# Nanobody mutations against a T9SS type A sorting domain-containing protein

The target is a T9SS type A sorting domain-containing protein from Empedobacter.

Target sequence, possibly a single domain: MCTFLITLPDSDLGVSEISKVDFEVYPNPTTDIINIKTKGKLSSSTLYNLNGEVVLKSTDSKINVKNLFKGIYVLRTLIDGKESTKKIIKN

Starting nanobody, numbered sequentially along the chain: EVQLVESGGGLVQAGGSLRLSCAASGSIFGDYDMGWYRQAPGKQRVVVASIYDSGDTFYSNSVKGRFTISRDNAKNTVYLQMNSLKPEDTAVYYCWLLDAELRLYWGQGTQVTVSS

Backbone model:
């Protein structure tokens, strides 16, 4: 049925007391670049379309999204071993 | 939970028009975006149009200028006005809703068939 609900919620981490890893993404909306700013160690980032398909993977804090179709994507990051998600709007 | 019910699909000749509706019911968490994907026989499901909680819209290149997405927030309903339909628009059209917690819901789909 809905593939993104299984992969998106932070509650998949299993405990209500887990602190989310602080990170910022900008600009959002974006046309060309996503910048990921964090004090932690960014190990990977994965960008999904709404079909749940991976459209980009990177270990860089600066991700080129110029060639993506306009729309909504979900960014999933691994920072200090913890997963987090944010909505990305590509204009 | 959110349930999405599409309606308005059917058979239409090329050049004709259809209007799809998708009504959301249940407990929607926060502000939400809605939109449409479509899946042609043997193809992957692809984006058609989106309307964000801000009211901003997006259209794929294949439908831009022919389709118009709109929403009625009082009814939690999104519409897709499809004009100048072509045989390549034949697909199952799926409504989706993305809530403020990034929960993604899909409708069951409605068939649109455009005959030449």
């Amino acid at each position: 049925m809905c593939t993104f609900l299984i992969t998106l919620p932070d509650s998949d981490l299993g405990v209500s007391e887990i602190s989310k890893v602080d990170f910022e993404v900008y600009p959002n909306p974006t046309t060309d670049i996503i910048n990921i700013k964090t004090k932690g160690k960014l190990s990977s980032s994965t960008l999904y379309n709404l079909n749940g398909e991976v459209v980009l993977k990177s270990t860089d804090s600066k991700i080129n999204v110029k060639n993506l179709f306009k729309g909504i994507y979900v960014l999933r990051t691994l920072i200090d071993g913890k997963e987090s998600t944010k909505k990305i709007i590509k204009n | 939970e959110v349930q999405l019910v599409e309606s308005g699909g059917g058979l239409v000749q090329a050049g004709g028009s259809l209007r799809l509706s998708c009504a959301a019911s249940g407990s929607i968490f926060g502000d939400y975006d809605m939109g449409w994907y479509r899946q042609a026989p043997g193809k992957q499901r692809v984006v058609v149009a989106s309307i964000y909680d801000s009211g901003d819209t997006f259209y794929s290149n294949s439908v831009k200028g022919r389709f118009t997405i709109s929403r009625d927030n009082a009814k939690n309903t999104v519409y897709l006005q499809m004009n100048s339909l072509k045989p390549e628009d034949t697909a199952v059209y799926y409504c989706w809703l993305l809530d403020a917690e990034l929960r993604l819901y899909w409708g069951q789909g409605t068939q649109v068939t455009v005959s030449s």

All structures and binding outcomes here are computed predictions, and none comes from an assay.

## Arginine 103 to tyrosine

Arg103, in the nanobody's CDR3, rests against target Leu5. Mutating it to tyrosine is predicted to be tolerated, and the starting design remains the incumbent. Tyr103 keeps the Leu5 contact, suggesting that it needs no positive charge, while binder Leu98 loses touch with target Ile72.

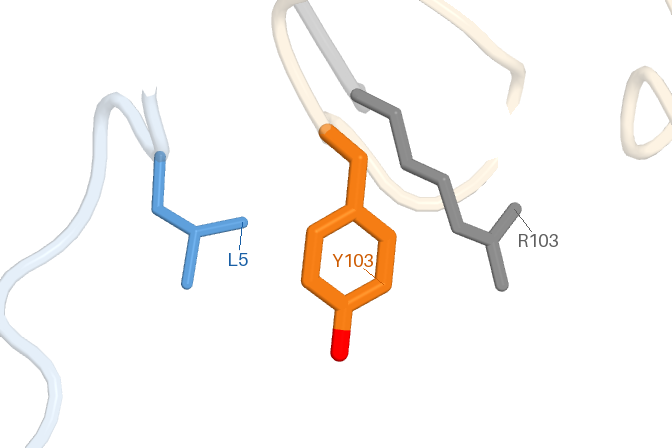
Arginine 103 to tyrosine beside target Leu5, with the old side chain gray, the new one orange and target residues blue. Each close-up shows one of several predicted models, with close polar atoms joined by dashes; the text counts only contacts that most of the models share.

## Tryptophan 96 to leucine

Trp96 in CDR3 touches both Leu50 and Ile72 of the target. With leucine here, the design ranks far lower and yields no reliable complex. Leucine is also hydrophobic, but probably too small to span both residues as the indole does.

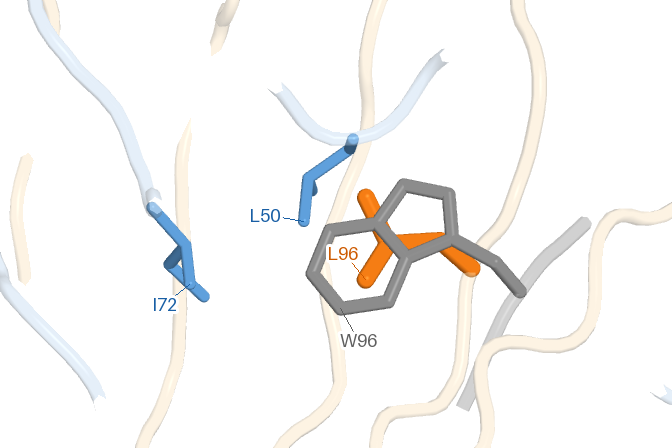
Tryptophan 96 to leucine, with target Leu50 and Ile72.

## Aspartate 33 to isoleucine

Asp33 in CDR1 lies against target Ile72 and forms a salt bridge with target Lys87. Isoleucine is predicted to be severely damaging, leaving the binding mode uncertain. It could suit Ile72, but offers the lysine no partner.

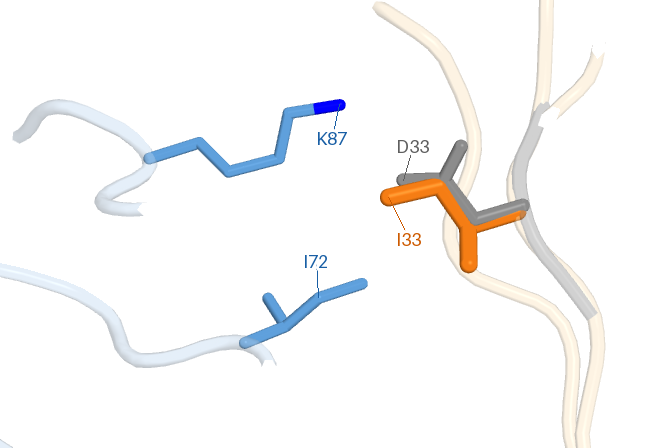
Aspartate 33 to isoleucine, overlaid on the earlier pose, with target Ile72 and Lys87.

## Aspartate 33 to tyrosine and leucine 104 to phenylalanine

This design replaces the same salt-bridging aspartate along with CDR3's Leu104, which contacts target Phe4 and Leu50. Computed binding goes down sharply, and no trustworthy pose emerges. Lost charge, added bulk or both could be responsible.

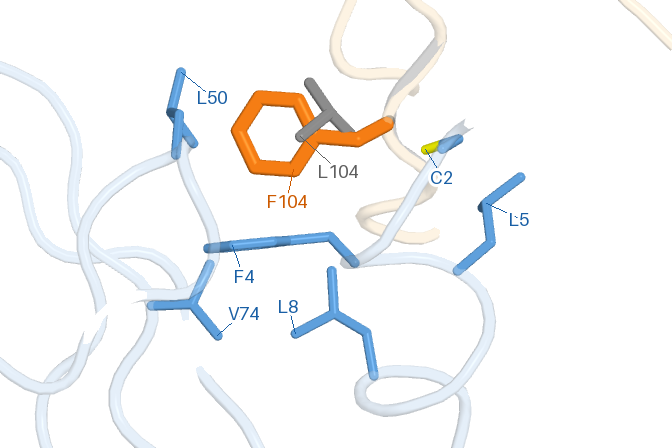
Leucine 104 to phenylalanine, overlaid on the earlier pose, with target Phe4, Leu5, Leu50 and Val74.

## Aspartate 33 to asparagine

Asparagine swaps the carboxylate that pairs with target Lys87 for a neutral amide of similar shape. The design underperforms badly in silico and cannot be placed with confidence. Since even this close substitute falls short, the negative charge is probably what matters.

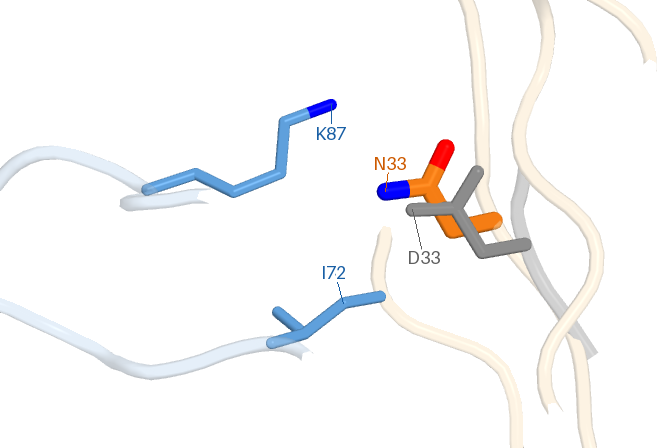
Aspartate 33 to asparagine, with target Ile72 and Lys87.

## Leucine 104 to asparagine

Binder Leu104, the neighbor of target Phe4 and Leu50, now becomes asparagine. The mutation is computed to be unfavorable, with no dependable pose. A polar amide is likely a poor match for these nonpolar side chains.

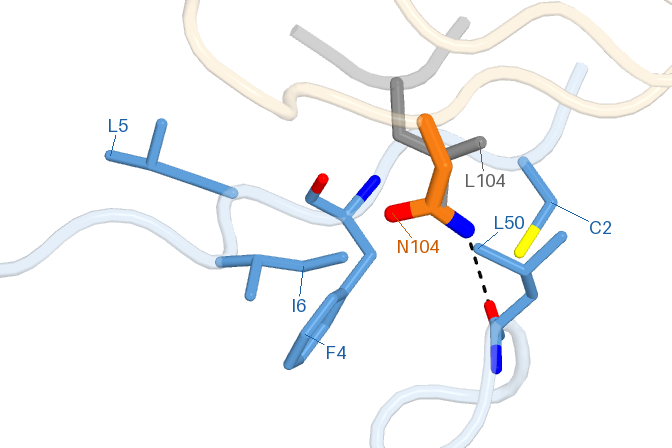
Leucine 104 to asparagine, with target Phe4, Leu5 and Leu50.

## Leucine 98 to methionine

Leu98 in CDR3 sits against target Ile72 and Lys87. Methionine ranks about level, so the incumbent stays. Met98 touches Lys87 but not Ile72, and a flexible nonpolar chain seems an adequate substitute.

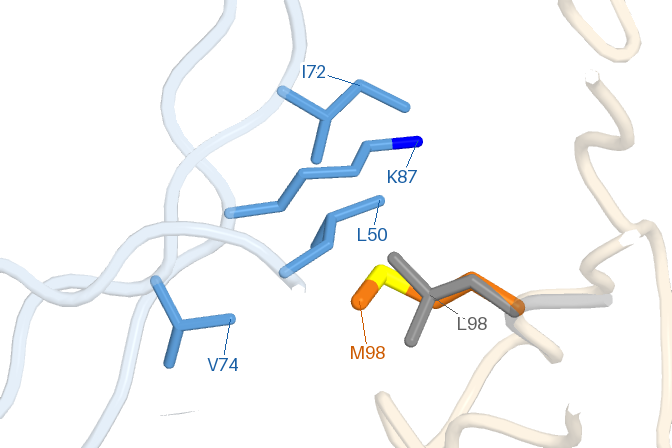
Leucine 98 to methionine, with target Leu50, Ile72, Val74 and Lys87.

## Leucine 104 to tyrosine

Tyrosine puts a hydroxyl-bearing ring where binder Leu104 meets target Phe4 and Leu50. It ranks much lower, and the complex is not reliably modelled. Together with the asparagine result, this suggests a preference for a nonpolar side chain of moderate size.

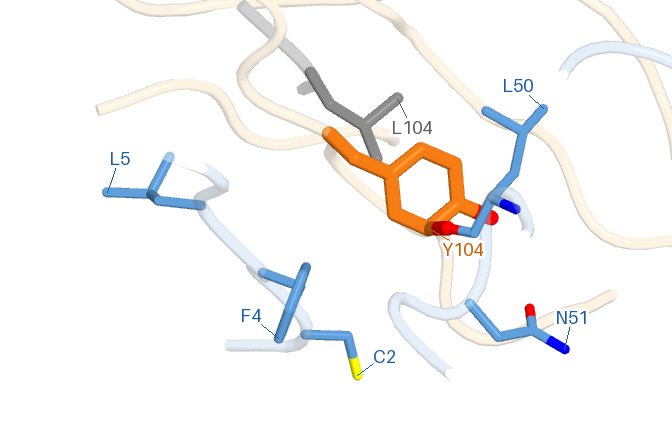
Leucine 104 to tyrosine, with target Phe4, Leu5, Leu50 and Asn51.

## Phenylalanine 29 to serine

Phe29 in CDR1 has no lasting contact with the target. Serine leaves computed binding essentially unchanged and is not kept. It makes no steady contact either. Binder Leu98 again slips off target Ile72, a contact that appears dispensable at this stage.

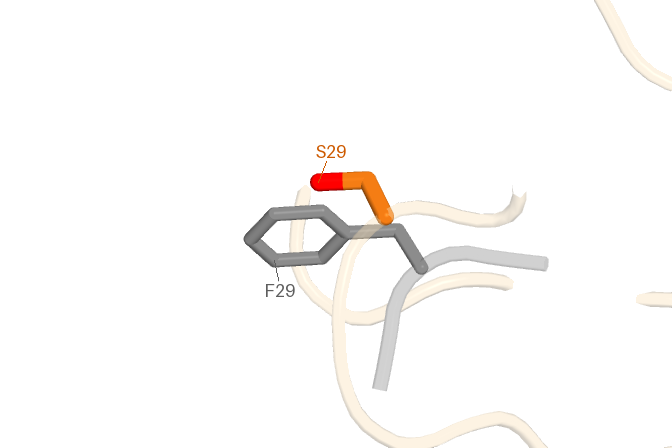
Phenylalanine 29 to serine, with no target residue near enough to draw.

## Phenylalanine 58 to glutamate

Phe58 in CDR2 also lacks a consistent target partner. The glutamate design outperforms the start in silico and becomes the incumbent. Glu58 reaches target Asn91, while binder Leu104 parts from target Phe4. A polar side chain may suit this edge of the site, near target Lys70, better than a phenyl ring.

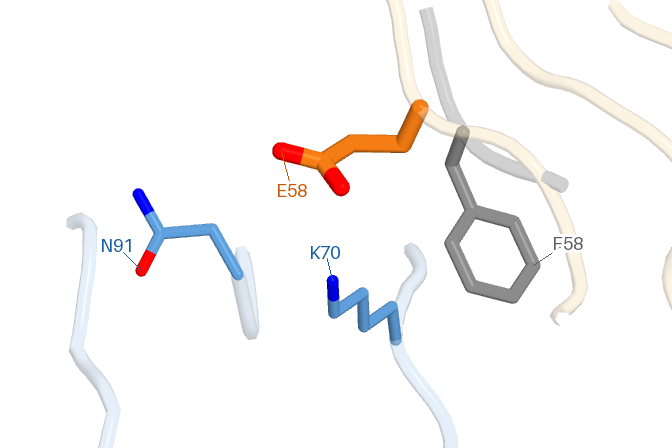
Phenylalanine 58 to glutamate, with target Lys70 and Asn91.

## Serine 50 to aspartate and tyrosine 105 to phenylalanine

Neither binder Ser50 in CDR2 nor Tyr105 in CDR3 steadily engages the target. Together the mutations are predicted to be advantageous, and both join Glu58 in the incumbent. Asp50 grazes target Gly71 and Ile72, and Phe105 meets target Thr3. Either could account for the gain.

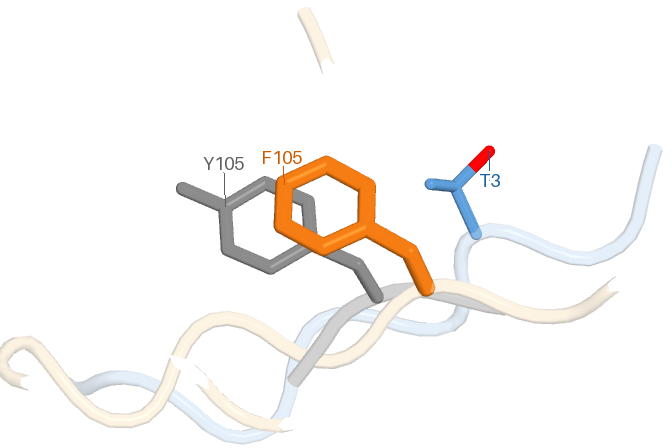
Tyrosine 105 to phenylalanine, with target Thr3.

## Glutamate 58 to asparagine

Binder Glu58, which touches target Asn91, becomes a shorter, neutral asparagine. The effect is computed to be neutral, and glutamate stays. Asn58 contacts target Lys70 and hydrogen bonds to the backbone of target Lys90, so polarity may count for more than charge here.

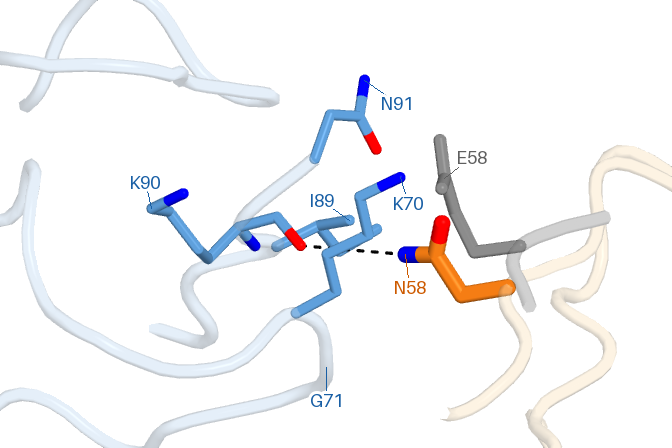
Glutamate 58 to asparagine, with target Lys70, Lys90 and Asn91.

## Leucine 102 to alanine

Leu102 in CDR3 leans on target Thr85 and Lys86. With alanine, computed binding goes up, and this design becomes the incumbent.

The pose shifts, bringing binder Ala102 and Leu98 onto target Val74. Binder Asp50 gains a hydrogen bond to the backbone of target Ile72, and the backbone of binder Asp99 gains one to target Lys87. Binder Glu58 leaves target Asn91, and a like-charge approach between binder Lys64 and target Lys70 disappears. The smaller side chain plausibly lets CDR3 settle more snugly against the target's strands.

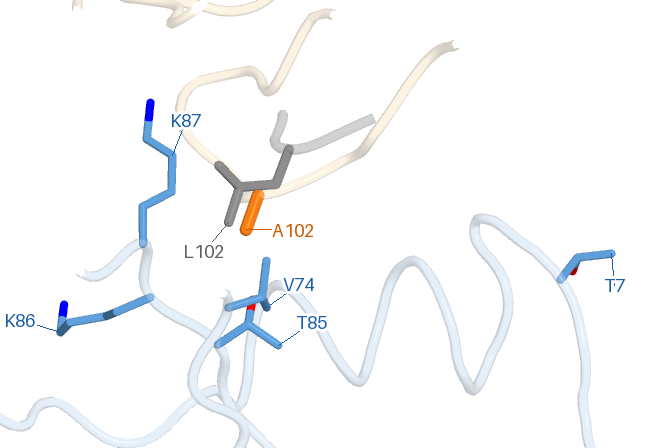
Leucine 102 to alanine, with target Val74, Thr85, Lys86 and Lys87.

## Tyrosine 52 to arginine

Tyr52 in CDR2 covers target Ile72 and Ile89. The arginine design ranks lower than the incumbent. Arg52 retains only Ile89. Binder Asp50 now touches target Ile72 without its hydrogen bond, binder Leu98 leaves Ile72, and the backbone bond from binder Asp99 to target Lys87 is lost. A charged, flexible chain probably covers two isoleucines less well than a ring.

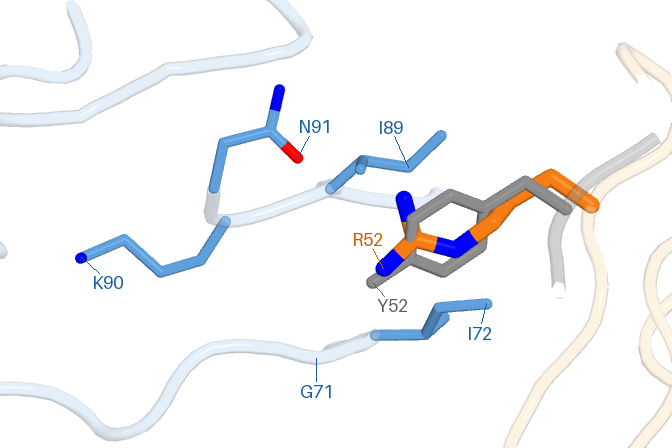
Tyrosine 52 to arginine, with target Gly71, Ile72 and Ile89.

## Tyrosine 32 to phenylalanine

Tyr32 in CDR1 only brushes target Lys87. Removing its hydroxyl is predicted to be tolerated, without displacing the incumbent. Phe32 makes the same faint contact, so the hydroxyl apparently adds little.

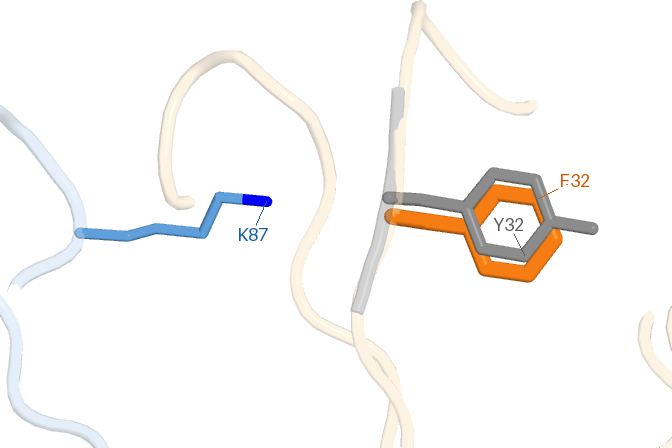
Tyrosine 32 to phenylalanine, with target Lys87.

## Tyrosine 52 to lysine

Lysine replaces the binder ring that lies across target Ile72 and Ile89. This is computed to be strongly unfavorable. Lys52 still touches both, but the pose moves: binder Asp50 loses its hydrogen bond to target Ile72, and binder Leu98 loses target Ile72 and Val74. As with arginine, a positive chain seems unable to support the surrounding contacts.

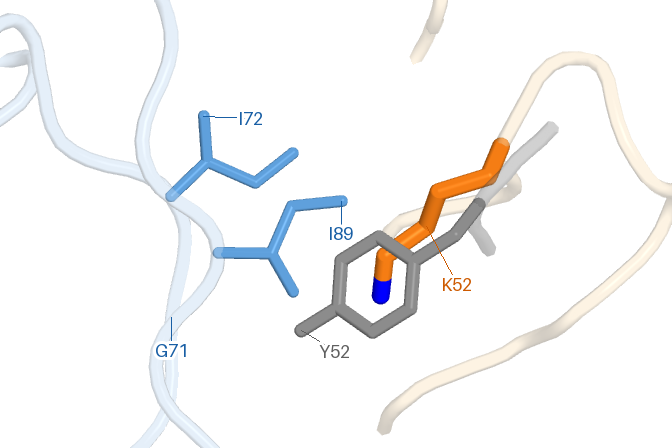
Tyrosine 52 to lysine, with target Gly71, Ile72 and Ile89.

## Leucine 98 to tyrosine

In the incumbent, binder Leu98 contacts target Ile72, Val74 and Lys87, with a backbone hydrogen bond to Lys87. Tyrosine is predicted to be highly damaging and gives no credible pose. Methionine was tolerated in an earlier design, so the rigid, bulky ring may be what does not fit.

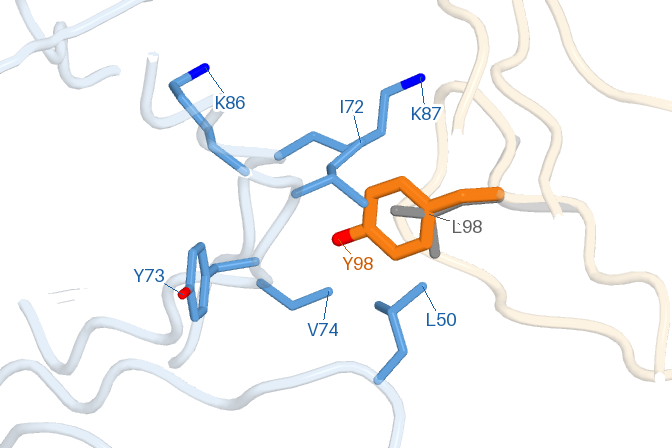
Leucine 98 to tyrosine, overlaid on the earlier pose, with target Ile72, Val74 and Lys87.

## Aspartate 31 to glutamine and tyrosine 52 to glycine

Asp31 in CDR1 skims target Lys87, while binder Tyr52 spans target Ile72 and Ile89. The double mutant ranks far below the incumbent, with its placement unresolved. Uncovering the isoleucines is a likely cause, though the lost charge at position 31 may contribute.

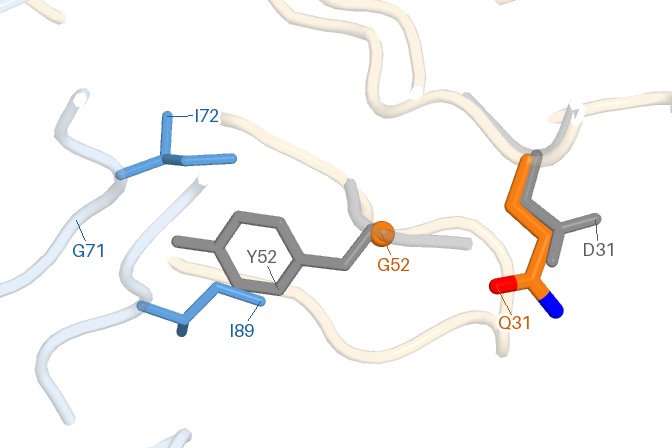
The tyrosine 52 to glycine and aspartate 31 to glutamine design, overlaid on the earlier pose, with target Gly71, Ile72 and Ile89.

## Tyrosine 52 to phenylalanine and aspartate 99 to arginine

This design removes the hydroxyl from the ring on target Ile72 and Ile89 and reverses the charge of CDR3's Asp99, whose backbone bonds to target Lys87. Computed binding drops steeply, and no convincing complex forms. Arginine might repel the lysine, or the hydroxyl might matter; the paired mutations cannot separate these explanations.

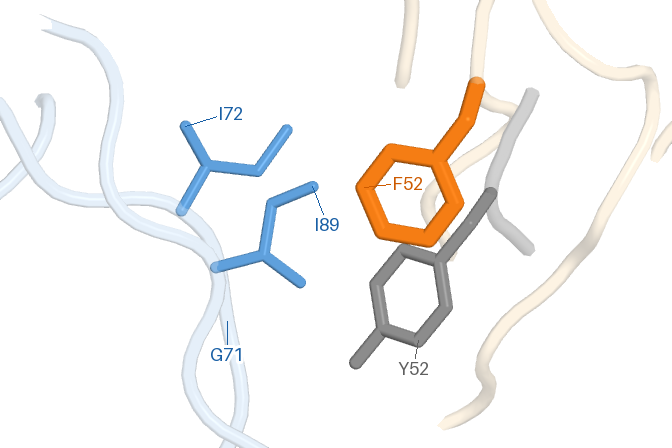
Tyrosine 52 to phenylalanine, with target Gly71, Ile72 and Ile89.

## The final design

The best design carries serine 50 to aspartate, phenylalanine 58 to glutamate, leucine 102 to alanine and tyrosine 105 to phenylalanine. It ranks far higher than the start, and its interface is predicted with confidence.

Final sequence: EVQLVESGGGLVQAGGSLRLSCAASGSIFGDYDMGWYRQAPGKQRVVVADIYDSGDTEYSNSVKGRFTISRDNAKNTVYLQMNSLKPEDTAVYYCWLLDAEARLFWGQGTQVTVSS

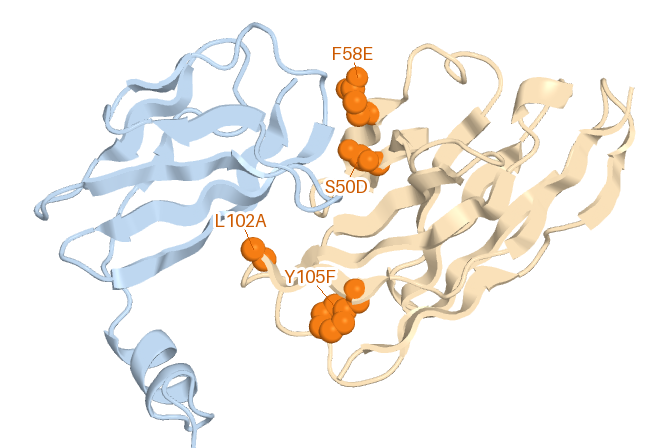
The final complex, with the target pale blue, the binder pale orange and side chains that differ from the start as orange spheres.

## What this target wants from a binder

The predictions favor nonpolar cover for the target's Leu50 loop and the strand residues Ile72, Val74 and Ile89. On the binder, that means a large aromatic at Trp96, a ring at Tyr52, and medium aliphatic side chains at Leu98 and Leu104. Framework Tyr37 and Trp106 also contact target Leu50, and framework Arg45 hydrogen bonds to target Asn51, though none of the three was varied.

Around this core, the predictions favor a negative charge at binder Asp33 for target Lys87, a small residue at binder position 102 beside target Val74, and a polar one at binder position 58 near target Lys70. Backbone hydrogen bonds from binder Leu98 and Asp99 to target Lys87 complete the modelled fit, along with binder Asp50's bond to the target Ile72 backbone, although Asp50 was never introduced alone.

Binder positions 29, 32 and 103 accept the substitutions tried. The predictions argue against neutralizing Asp33, shrinking Trp96, placing a positive charge at 52, tyrosine at 98, or asparagine or tyrosine at 104.